Client: The target is a bacterial response regulator transcription factor, possibly just one domain of it.

Target sequence: LLLPIAAKSALEAVVAGSQSRVVCVVDDDAAVRDSMRVLLESHGLRVREYASARAFLGDTLNENADCLLLDHHMPEMNGLELLEILRSRKVATAAIVITGRSDNTLRARAIRAGALACLDKPVDEDELFHSIDKAFSQAGH

Starting nanobody, numbered sequentially along the chain: DVQLVESGGGLVQPGGSLRLSCAASESISSLRSLAWYRQGPGEQRELVAVIITGMAPMYADSVKGRFTISRDNAKNMVYLLMSNLRPEDTAVYYCNRLVSEPWGQGTQVTVSS

A model of the two together, with the target as the first chain:
């Protein structure tokens, strides 16, 4: 799905006075991944997409991400496992874990592993962007 | 929680037209983004069309120029007008908010000669 760049998005980047922020989306469901990209781009953000945790780990460009959105329920390596690997490698990029099931145990584990937030599906747009804005603040942008 | 129920599917010949409807259980006026998805036989679900408040509608390349998404907030309805239908458009079609689960039952569109 190709989205036109809105004039508002270009103006928002100029107002910020810096490079466009980059959000990496890691989710094995192509429709959900496309949907998240569309939503994030509608807010003037640049998006990099990954269909698996292993694809993310294999991409050297992910070092420049300002925020990670990690779907938890992925085959082979789930979102929490990915986060734990990143933190063991001293990658401090702010991460938001997204899950389709409320589970206080998962939420607690995600926070202990260093997630900024753990959000439930269906994703509340206001809550999502509040968390993303918080991630950008911690990255010093 | 807003429940979205799809209808209007059916059997249609190639080149034909069909309008799908999506009825919401509550007001959709506050929902910024609404979308249609589809899942063909043996395929993964794909995003087909998106309507976001304040922005032009957006479409998958495979349907651009043939499909039109619209919303009627007063009637709590989302529509997908499909024209010049092709066998490849055969799928179960789903209406949902952007980045949402779970999925409804959908409505079947079958395009066959």
């Amino acid at each position: 799905l190709l989205l036109p760049i809105a004039a508002k998005s270009a103006l928002e980047a100029v107002v910020a006075g810096s490079q466009s922020r980059v959000v990496c989306v890691v989710d094995d469901d192509a429709a959900v991944r496309d949907s998240m990209r569309v939503l994030l781009e509608s807010h003037g953000l640049r998006v990099r997409e990954y269909a698996s945790a292993r694809a993310f780990l294999g991409d050297t460009l992910n070092e420049n991400a300002d925020c990670l959105l990690l779907d938890h329920h992925m085959p082979e390596m789930n979102g929490l496992e990915l986060l734990e690997i990143l933190r063991s490698r001293k990658v401090a990029t702010a991460a938001i874990v997204i899950t389709g099931r409320s589970d206080n145990t998962l939420r607690a584990r995600a926070i202990r592993a260093g997630a900024l937030a753990c959000l439930d599906k269906p994703v509340d747009e206001d809550e999502l962007f509040h968390s993303i804005d918080k991630a950008f603040s911690q990255a010093g942008h | 929680d807003v429940q979205l129920v799809e209808s209007g599917g059916g059997l249609v010949q190639p080149g034909g037209s069909l309008r799908l409807s999506c009825a919401a259980s509550e007001s959709i006026s506050s929902l910024r983004s609404l979308a249609w998805y589809r899942q063909g036989p043996g395929e993964q679900r794909e995003l087909v069309a998106v309507i976001i408040t304040g922005m032009a509608p957006m479409y998958a390349d495979s349907v651009k120029g043939r499909f039109t998404i619209s919303r009627d907030n007063a009637k709590n309805m989302v529509y997908l007008l499909m024209s010049n239908l092709r066998p490849e458009d055969t799928a179960v079609y789903y209406c949902n908010r952007l980045v949402s689960e779970p999925w409804g039952q959908g409505t079947q569109v079958t395009v066959s000669s």

Consultant: Every structure and outcome here comes from a prediction model, and none of it rests on binding measurements.

Client: What does Leu98→His do in the binder's CDR3?

Consultant: It is expected to reduce affinity sharply. Leu98 rests against Ser35, Val38 and Leu39 on a target helix, whereas with histidine the model cannot place the binder reliably. A polar ring is probably a poor match for this largely hydrophobic patch. The starting design remains the template, the best so far and the basis for the next edit.

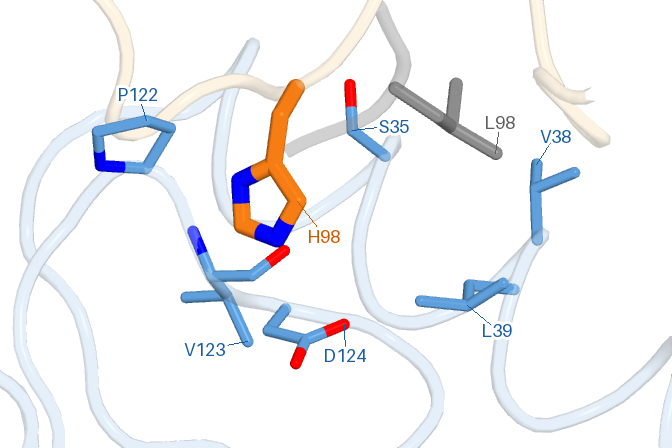
Leu98→His overlaid on the starting pose near target Ser35, Val38 and Leu39, with the old side chain gray, the new one orange and target residues blue. Dashes in these pictures mark polar contacts in a single prediction; the text counts only contacts that most of the models share.

Client: And Ile52→Pro, in CDR2?

Consultant: That design is disfavored by the calculation. Ile52 only grazes target Val38 and Ser42, and proline makes no consistent contact. Binder Arg32 also gives up its hydrogen bonds to target Ser42 and His43. New contacts, including a salt bridge from Arg32 to target Asp126, do not compensate. Proline may alter the loop's shape and shift how the binder sits.

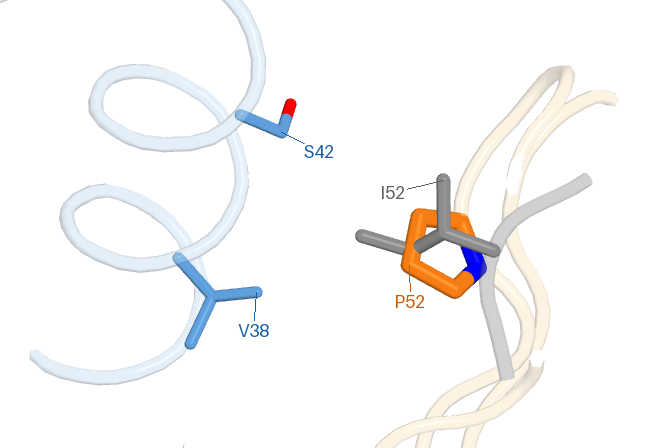
Ile52→Pro beside target Val38 and Ser42.

Client: How does Ser100→Thr fare in CDR3?

Consultant: Predicted affinity increases, and this design becomes the template. Serine brushes target Pro122, while threonine brushes target Val32 as well. Such faint contacts do little to explain the gain.

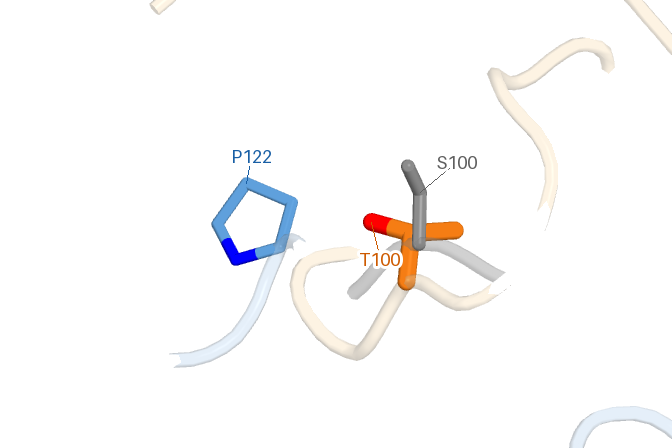
Ser100→Thr beside target Pro122.

Client: What about Arg97→His, in the same loop?

Consultant: It comes out far behind in the prediction. Arg97 lies lightly against target Val123 and Asp124, and histidine keeps no stable contact there. Nearby, binder Val99 loses its hydrogen bond to the backbone of target Val123. My inference is that arginine matters less for its own contacts than for helping to hold CDR3 against this target loop.

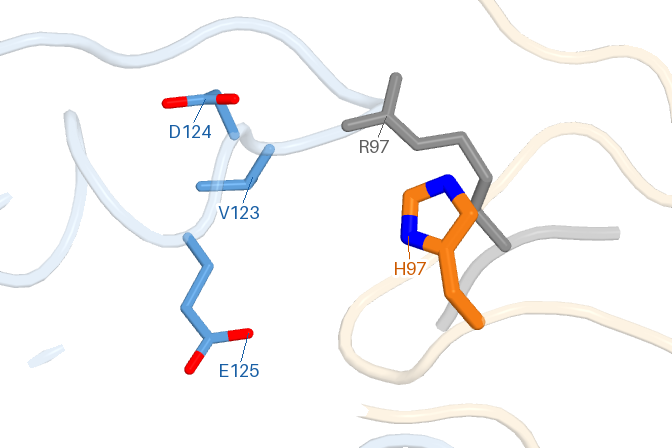
Arg97→His with target Val123, Asp124 and Glu125.

Client: Suppose the edit is Arg97→Trp instead.

Consultant: Tryptophan underperforms in silico, though less severely than histidine. It trades arginine's light touch on target Val123 and Asp124 for packing on Pro122, while binder Arg32 stops packing on target His43. Neither ring reproduces arginine's flexibility and positive charge, which may suit the acidic neighborhood of target Asp124 and Glu125. The template keeps Arg97.

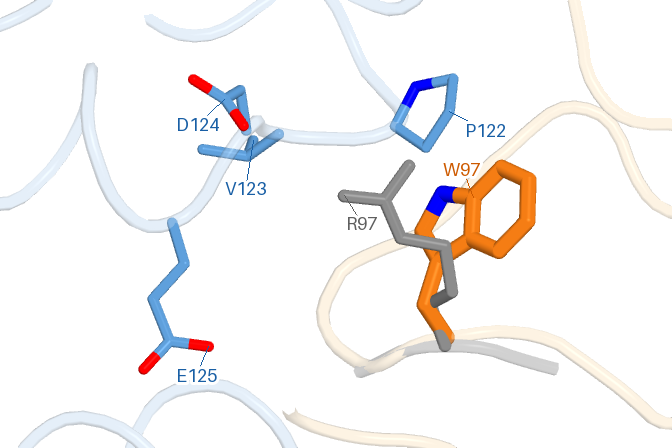
Arg97→Trp with target Pro122, Val123, Asp124 and Glu125.

Client: What happens with Glu101→Asp, also in CDR3?

Consultant: This edit is expected to enhance affinity, so it joins Thr100 in the template. Glutamate forms a salt bridge with target Lys121 but also sits near the like charge of target Asp29. The shorter aspartate has neither interaction and nestles against target Gly100 and Lys121.

Elsewhere, binder Ser33 gains a hydrogen bond to target Glu125, while binder Arg32 lets go of target His43 and binder Val99 stops packing on target Ser35. Relief of the repulsion, together with the new contacts, plausibly outweighs the lost salt bridge.

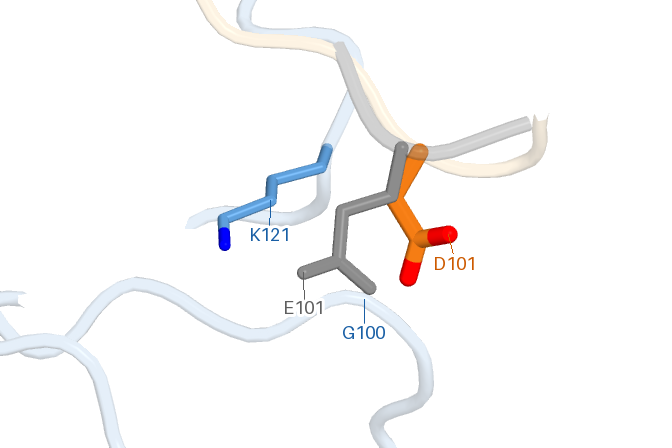
Glu101→Asp beside target Gly100 and Lys121.

Client: How is Val99→Leu received in the middle of CDR3?

Consultant: Predicted affinity decreases steeply. Valine packs on target Met36 and Val123, and its backbone hydrogen-bonds to target Ser35 and to the backbone of Val123. Leucine packs more widely, on Ser35, Met36, Leu39 and Val123, but those hydrogen bonds disappear.

The binder's Ser33, Arg97 and Asp101 also lose their respective contacts with target Glu125, Pro122 and Gly100. The framework gains a hydrogen bond from Tyr37 to target Ser35 and a salt bridge from Arg45 to target Asp29, without rescuing the design. The longer side chain seems to push the loop out of position, so broader packing need not mean a better fit.

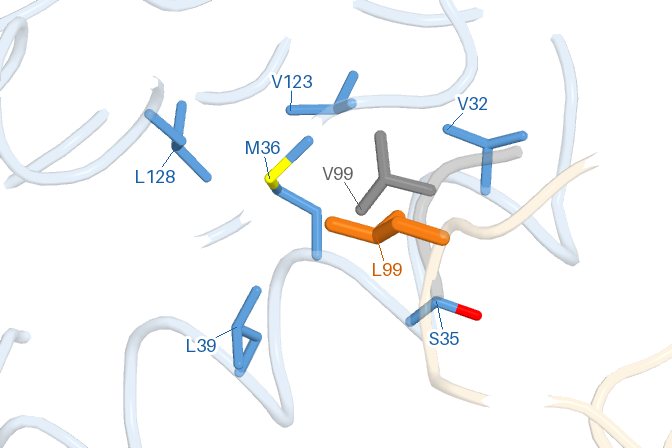
Val99→Leu among target Val32, Ser35, Met36, Leu39 and Val123.

Client: And in CDR1, what does Ser33→Asn do?

Consultant: It is strongly disfavored by the calculation. Asparagine still hydrogen-bonds to target Glu125, as serine does, so the change in contacts lies in CDR3. There, Val99 gains packing on target Ser35, but Arg97 leaves target Pro122 and Asp101 leaves target Gly100. Fitting in the larger amide may tilt the binder, although these shifts only partly explain so large a drop.

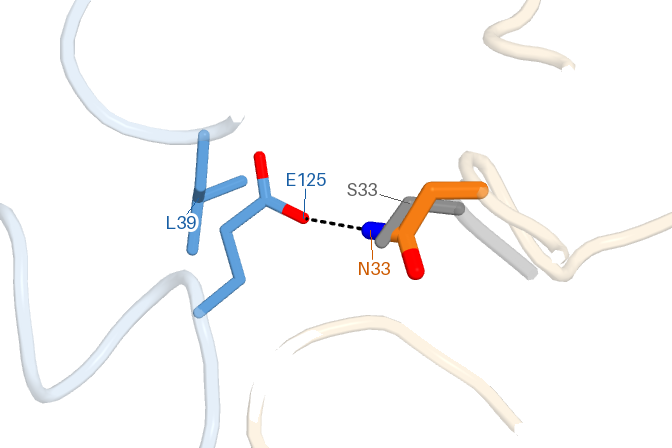
Ser33→Asn with target Leu39 and Glu125.

Client: Back in CDR3, what is the outcome of Val99→Gln?

Consultant: The design falls far behind in the prediction. No dependable binding pose emerges, so there are no new contacts to describe. Glutamine is longer than valine and ends in a polar amide, and both features probably sit badly against the nonpolar side chains of target Met36 and Val123.

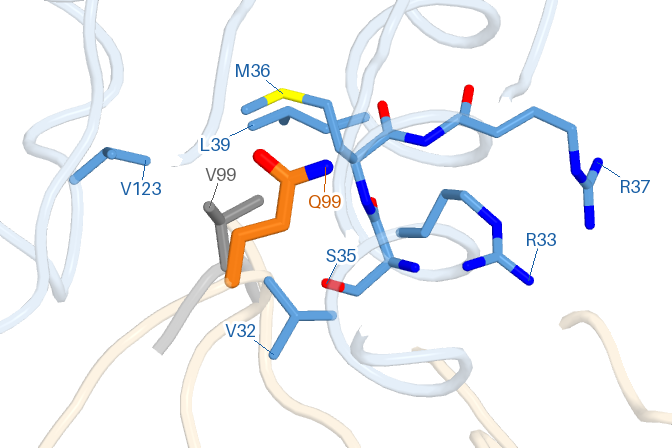
Val99→Gln overlaid on the template's pose, with target Ser35, Met36, Leu39 and Val123.

Client: What about Val99→Ser?

Consultant: Serine, too, is expected to reduce affinity greatly, again leaving the pose uncertain. It is small enough to fit, but lacks the methyl groups with which valine can cover target Met36 and Val123. Taken with leucine and glutamine, this suggests that the site needs a side chain that is both compact and hydrophobic. Val99 stays.

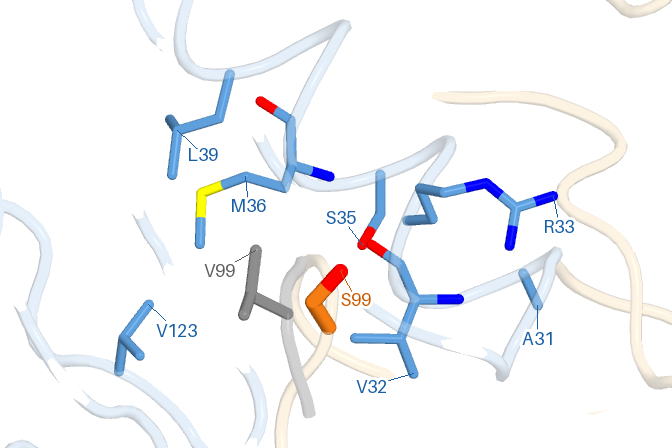
Val99→Ser overlaid on the template's pose, with target Ser35, Met36, Leu39 and Val123.

Client: How does Thr100→Ala compare?

Consultant: It outperforms the template in silico and replaces it, carrying Asp101 along. Threonine and alanine make the same glancing contacts with target Val32, Lys121 and Pro122, so the contacts do not account for the improvement. The hydroxyl appears dispensable, and an effect on the loop's own shape is possible.

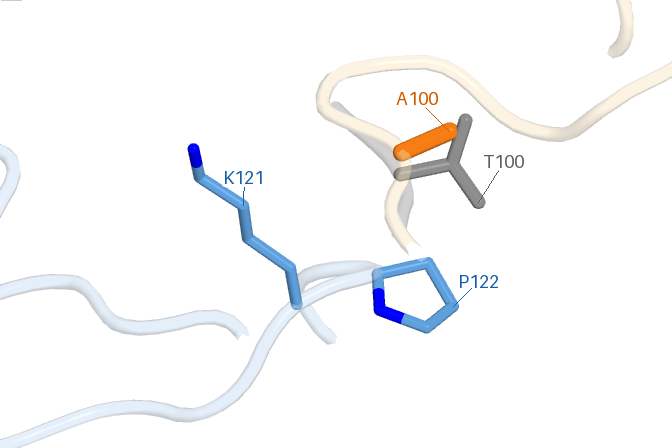
Thr100→Ala beside target Lys121 and Pro122.

Client: What does the model make of Leu98→Pro?

Consultant: Predicted affinity drops a long way. In the template, Leu98 packs on target Ser35 and Leu39, while the proline design has no trustworthy pose. Proline lacks leucine's reach and constrains the backbone right next to binder Val99, which hydrogen-bonds to the target through its own backbone. As with histidine, losing leucine's fit against the helix is a likely cause.

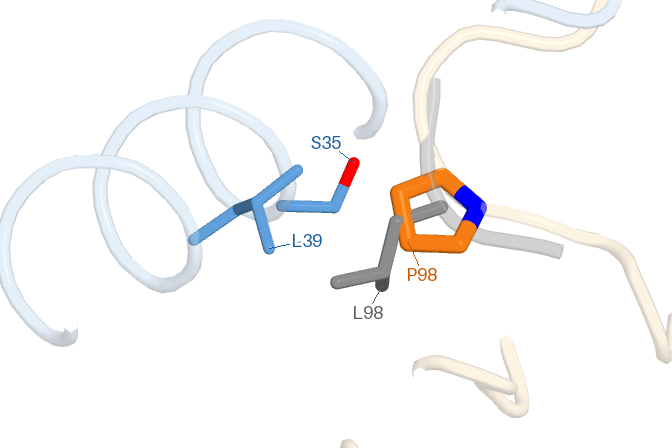
Leu98→Pro beside target Ser35 and Leu39.

Client: And Met55→Asn, in CDR2?

Consultant: Predicted affinity is essentially unchanged, and the template keeps methionine. Met55 packs on target Ser42, which the shorter, polar asparagine only just reaches. That packing apparently contributes little, in contrast to the hydrophobic contacts in CDR3.

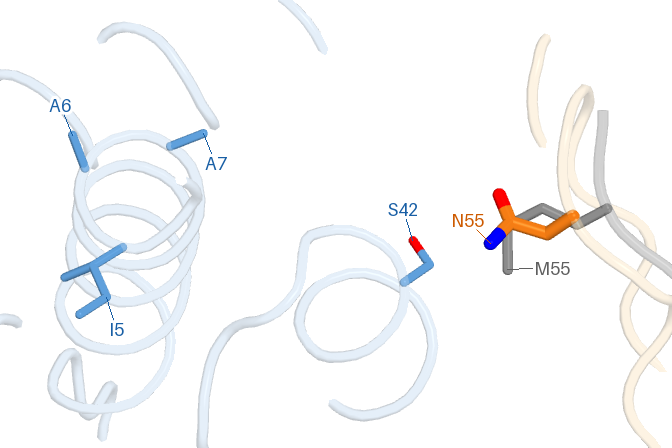
Met55→Asn with target Ser42, Ile5, Ala6 and Ala7.

Client: What about Arg32→Lys, in CDR1?

Consultant: It comes out about level in the prediction, so Arg32 stays. Arginine forms a salt bridge with target Glu125, and lysine forms one with the neighboring Asp126 instead. This acidic stretch seems able to accommodate either positive side chain.

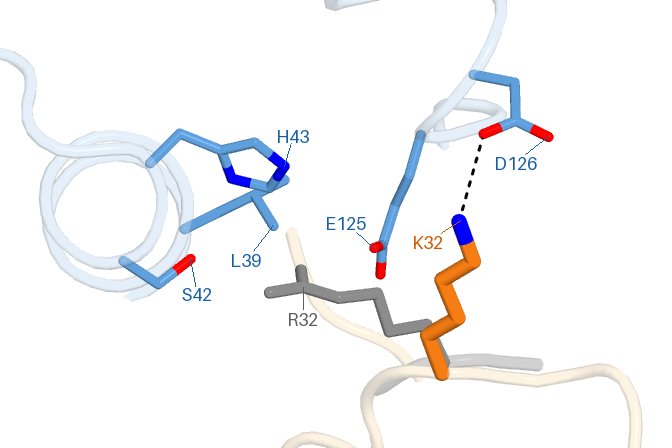
Arg32→Lys with target Ser42, His43, Glu125 and Asp126.

Client: How does Arg97→His do now that the template has Ala100 and Asp101?

Consultant: It again underperforms badly in silico. Arg97 packs on target Pro122 in this template, and with histidine the model settles on no convincing pose. Seeing the penalty in both backgrounds supports the idea that arginine helps position CDR3.

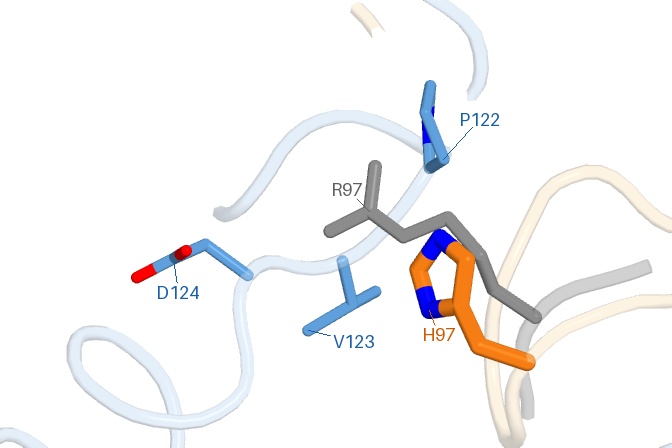
Arg97→His with target Pro122, Val123 and Asp124.

Client: And Ser33→Asn on this template?

Consultant: The calculation again disfavors it heavily. Serine hydrogen-bonds to target Glu125, while the asparagine design cannot be placed with confidence. Since asparagine also fares poorly in the earlier design, where it keeps that bond, serine's small size probably matters alongside its ability to hydrogen-bond.

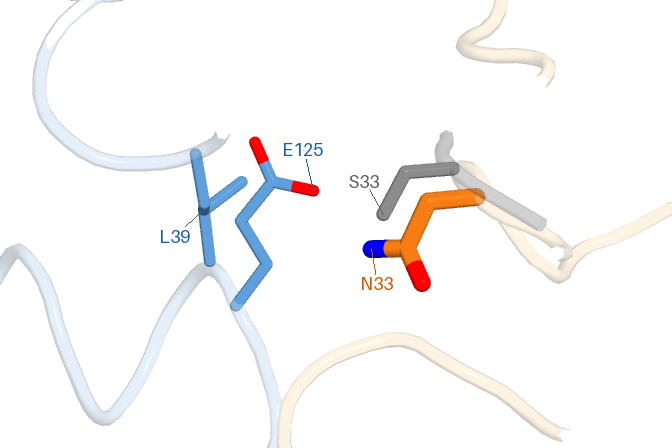
Ser33→Asn near target Leu39 and Glu125.

Client: Which design is best overall?

Consultant: The one carrying Ser100→Ala, reached by way of threonine, and Glu101→Asp. It comes out far ahead of the starting design in the prediction, with a confidently modelled interface.

Final sequence: DVQLVESGGGLVQPGGSLRLSCAASESISSLRSLAWYRQGPGEQRELVAVIITGMAPMYADSVKGRFTISRDNAKNMVYLLMSNLRPEDTAVYYCNRLVADPWGQGTQVTVSS

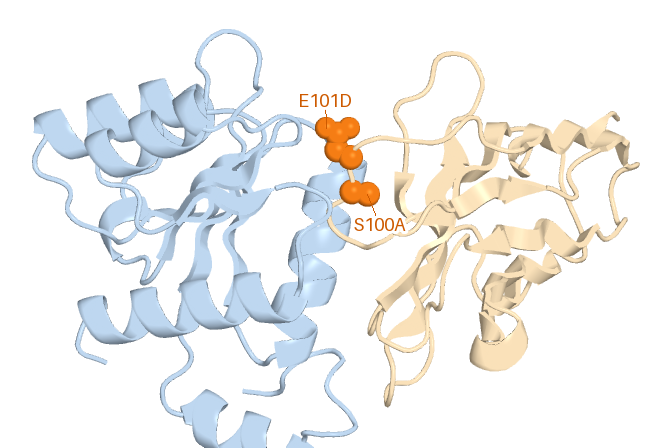
The final complex, with the target pale blue, the binder pale orange and the side chains that differ from the start shown as orange spheres.

Client: So what does this target want from a binder?

Consultant: The predictions favor a CDR3 that fits closely between the target helix bearing Ser35, Met36 and Leu39 and the loop from Lys121 to Asp124. On the binder, that means leucine at 98 against the helix, and a compact, hydrophobic valine at 99 whose backbone can hydrogen-bond to target Ser35 and Val123. Arginine is preferred at 97, alanine at 100, and the short aspartate at 101, beside target Gly100 and Lys121.

In CDR1, they favor a small serine at 33 to meet target Glu125, and accept arginine or lysine at 32 facing the acidic stretch. Position 55 tolerates methionine or asparagine. The binder's Tyr37, Arg45, Leu47, Val50 and Met58 cover target Ala31, Asp34, Ser35 and Val38, but their preferences are untested.

The calculations argue against proline at 52 or 98, histidine at 97 or 98, tryptophan at 97, asparagine at 33, and longer or polar side chains at 99. Extra packing or a new salt bridge brings no predicted benefit here when it comes at the cost of the backbone hydrogen bonds that seat CDR3.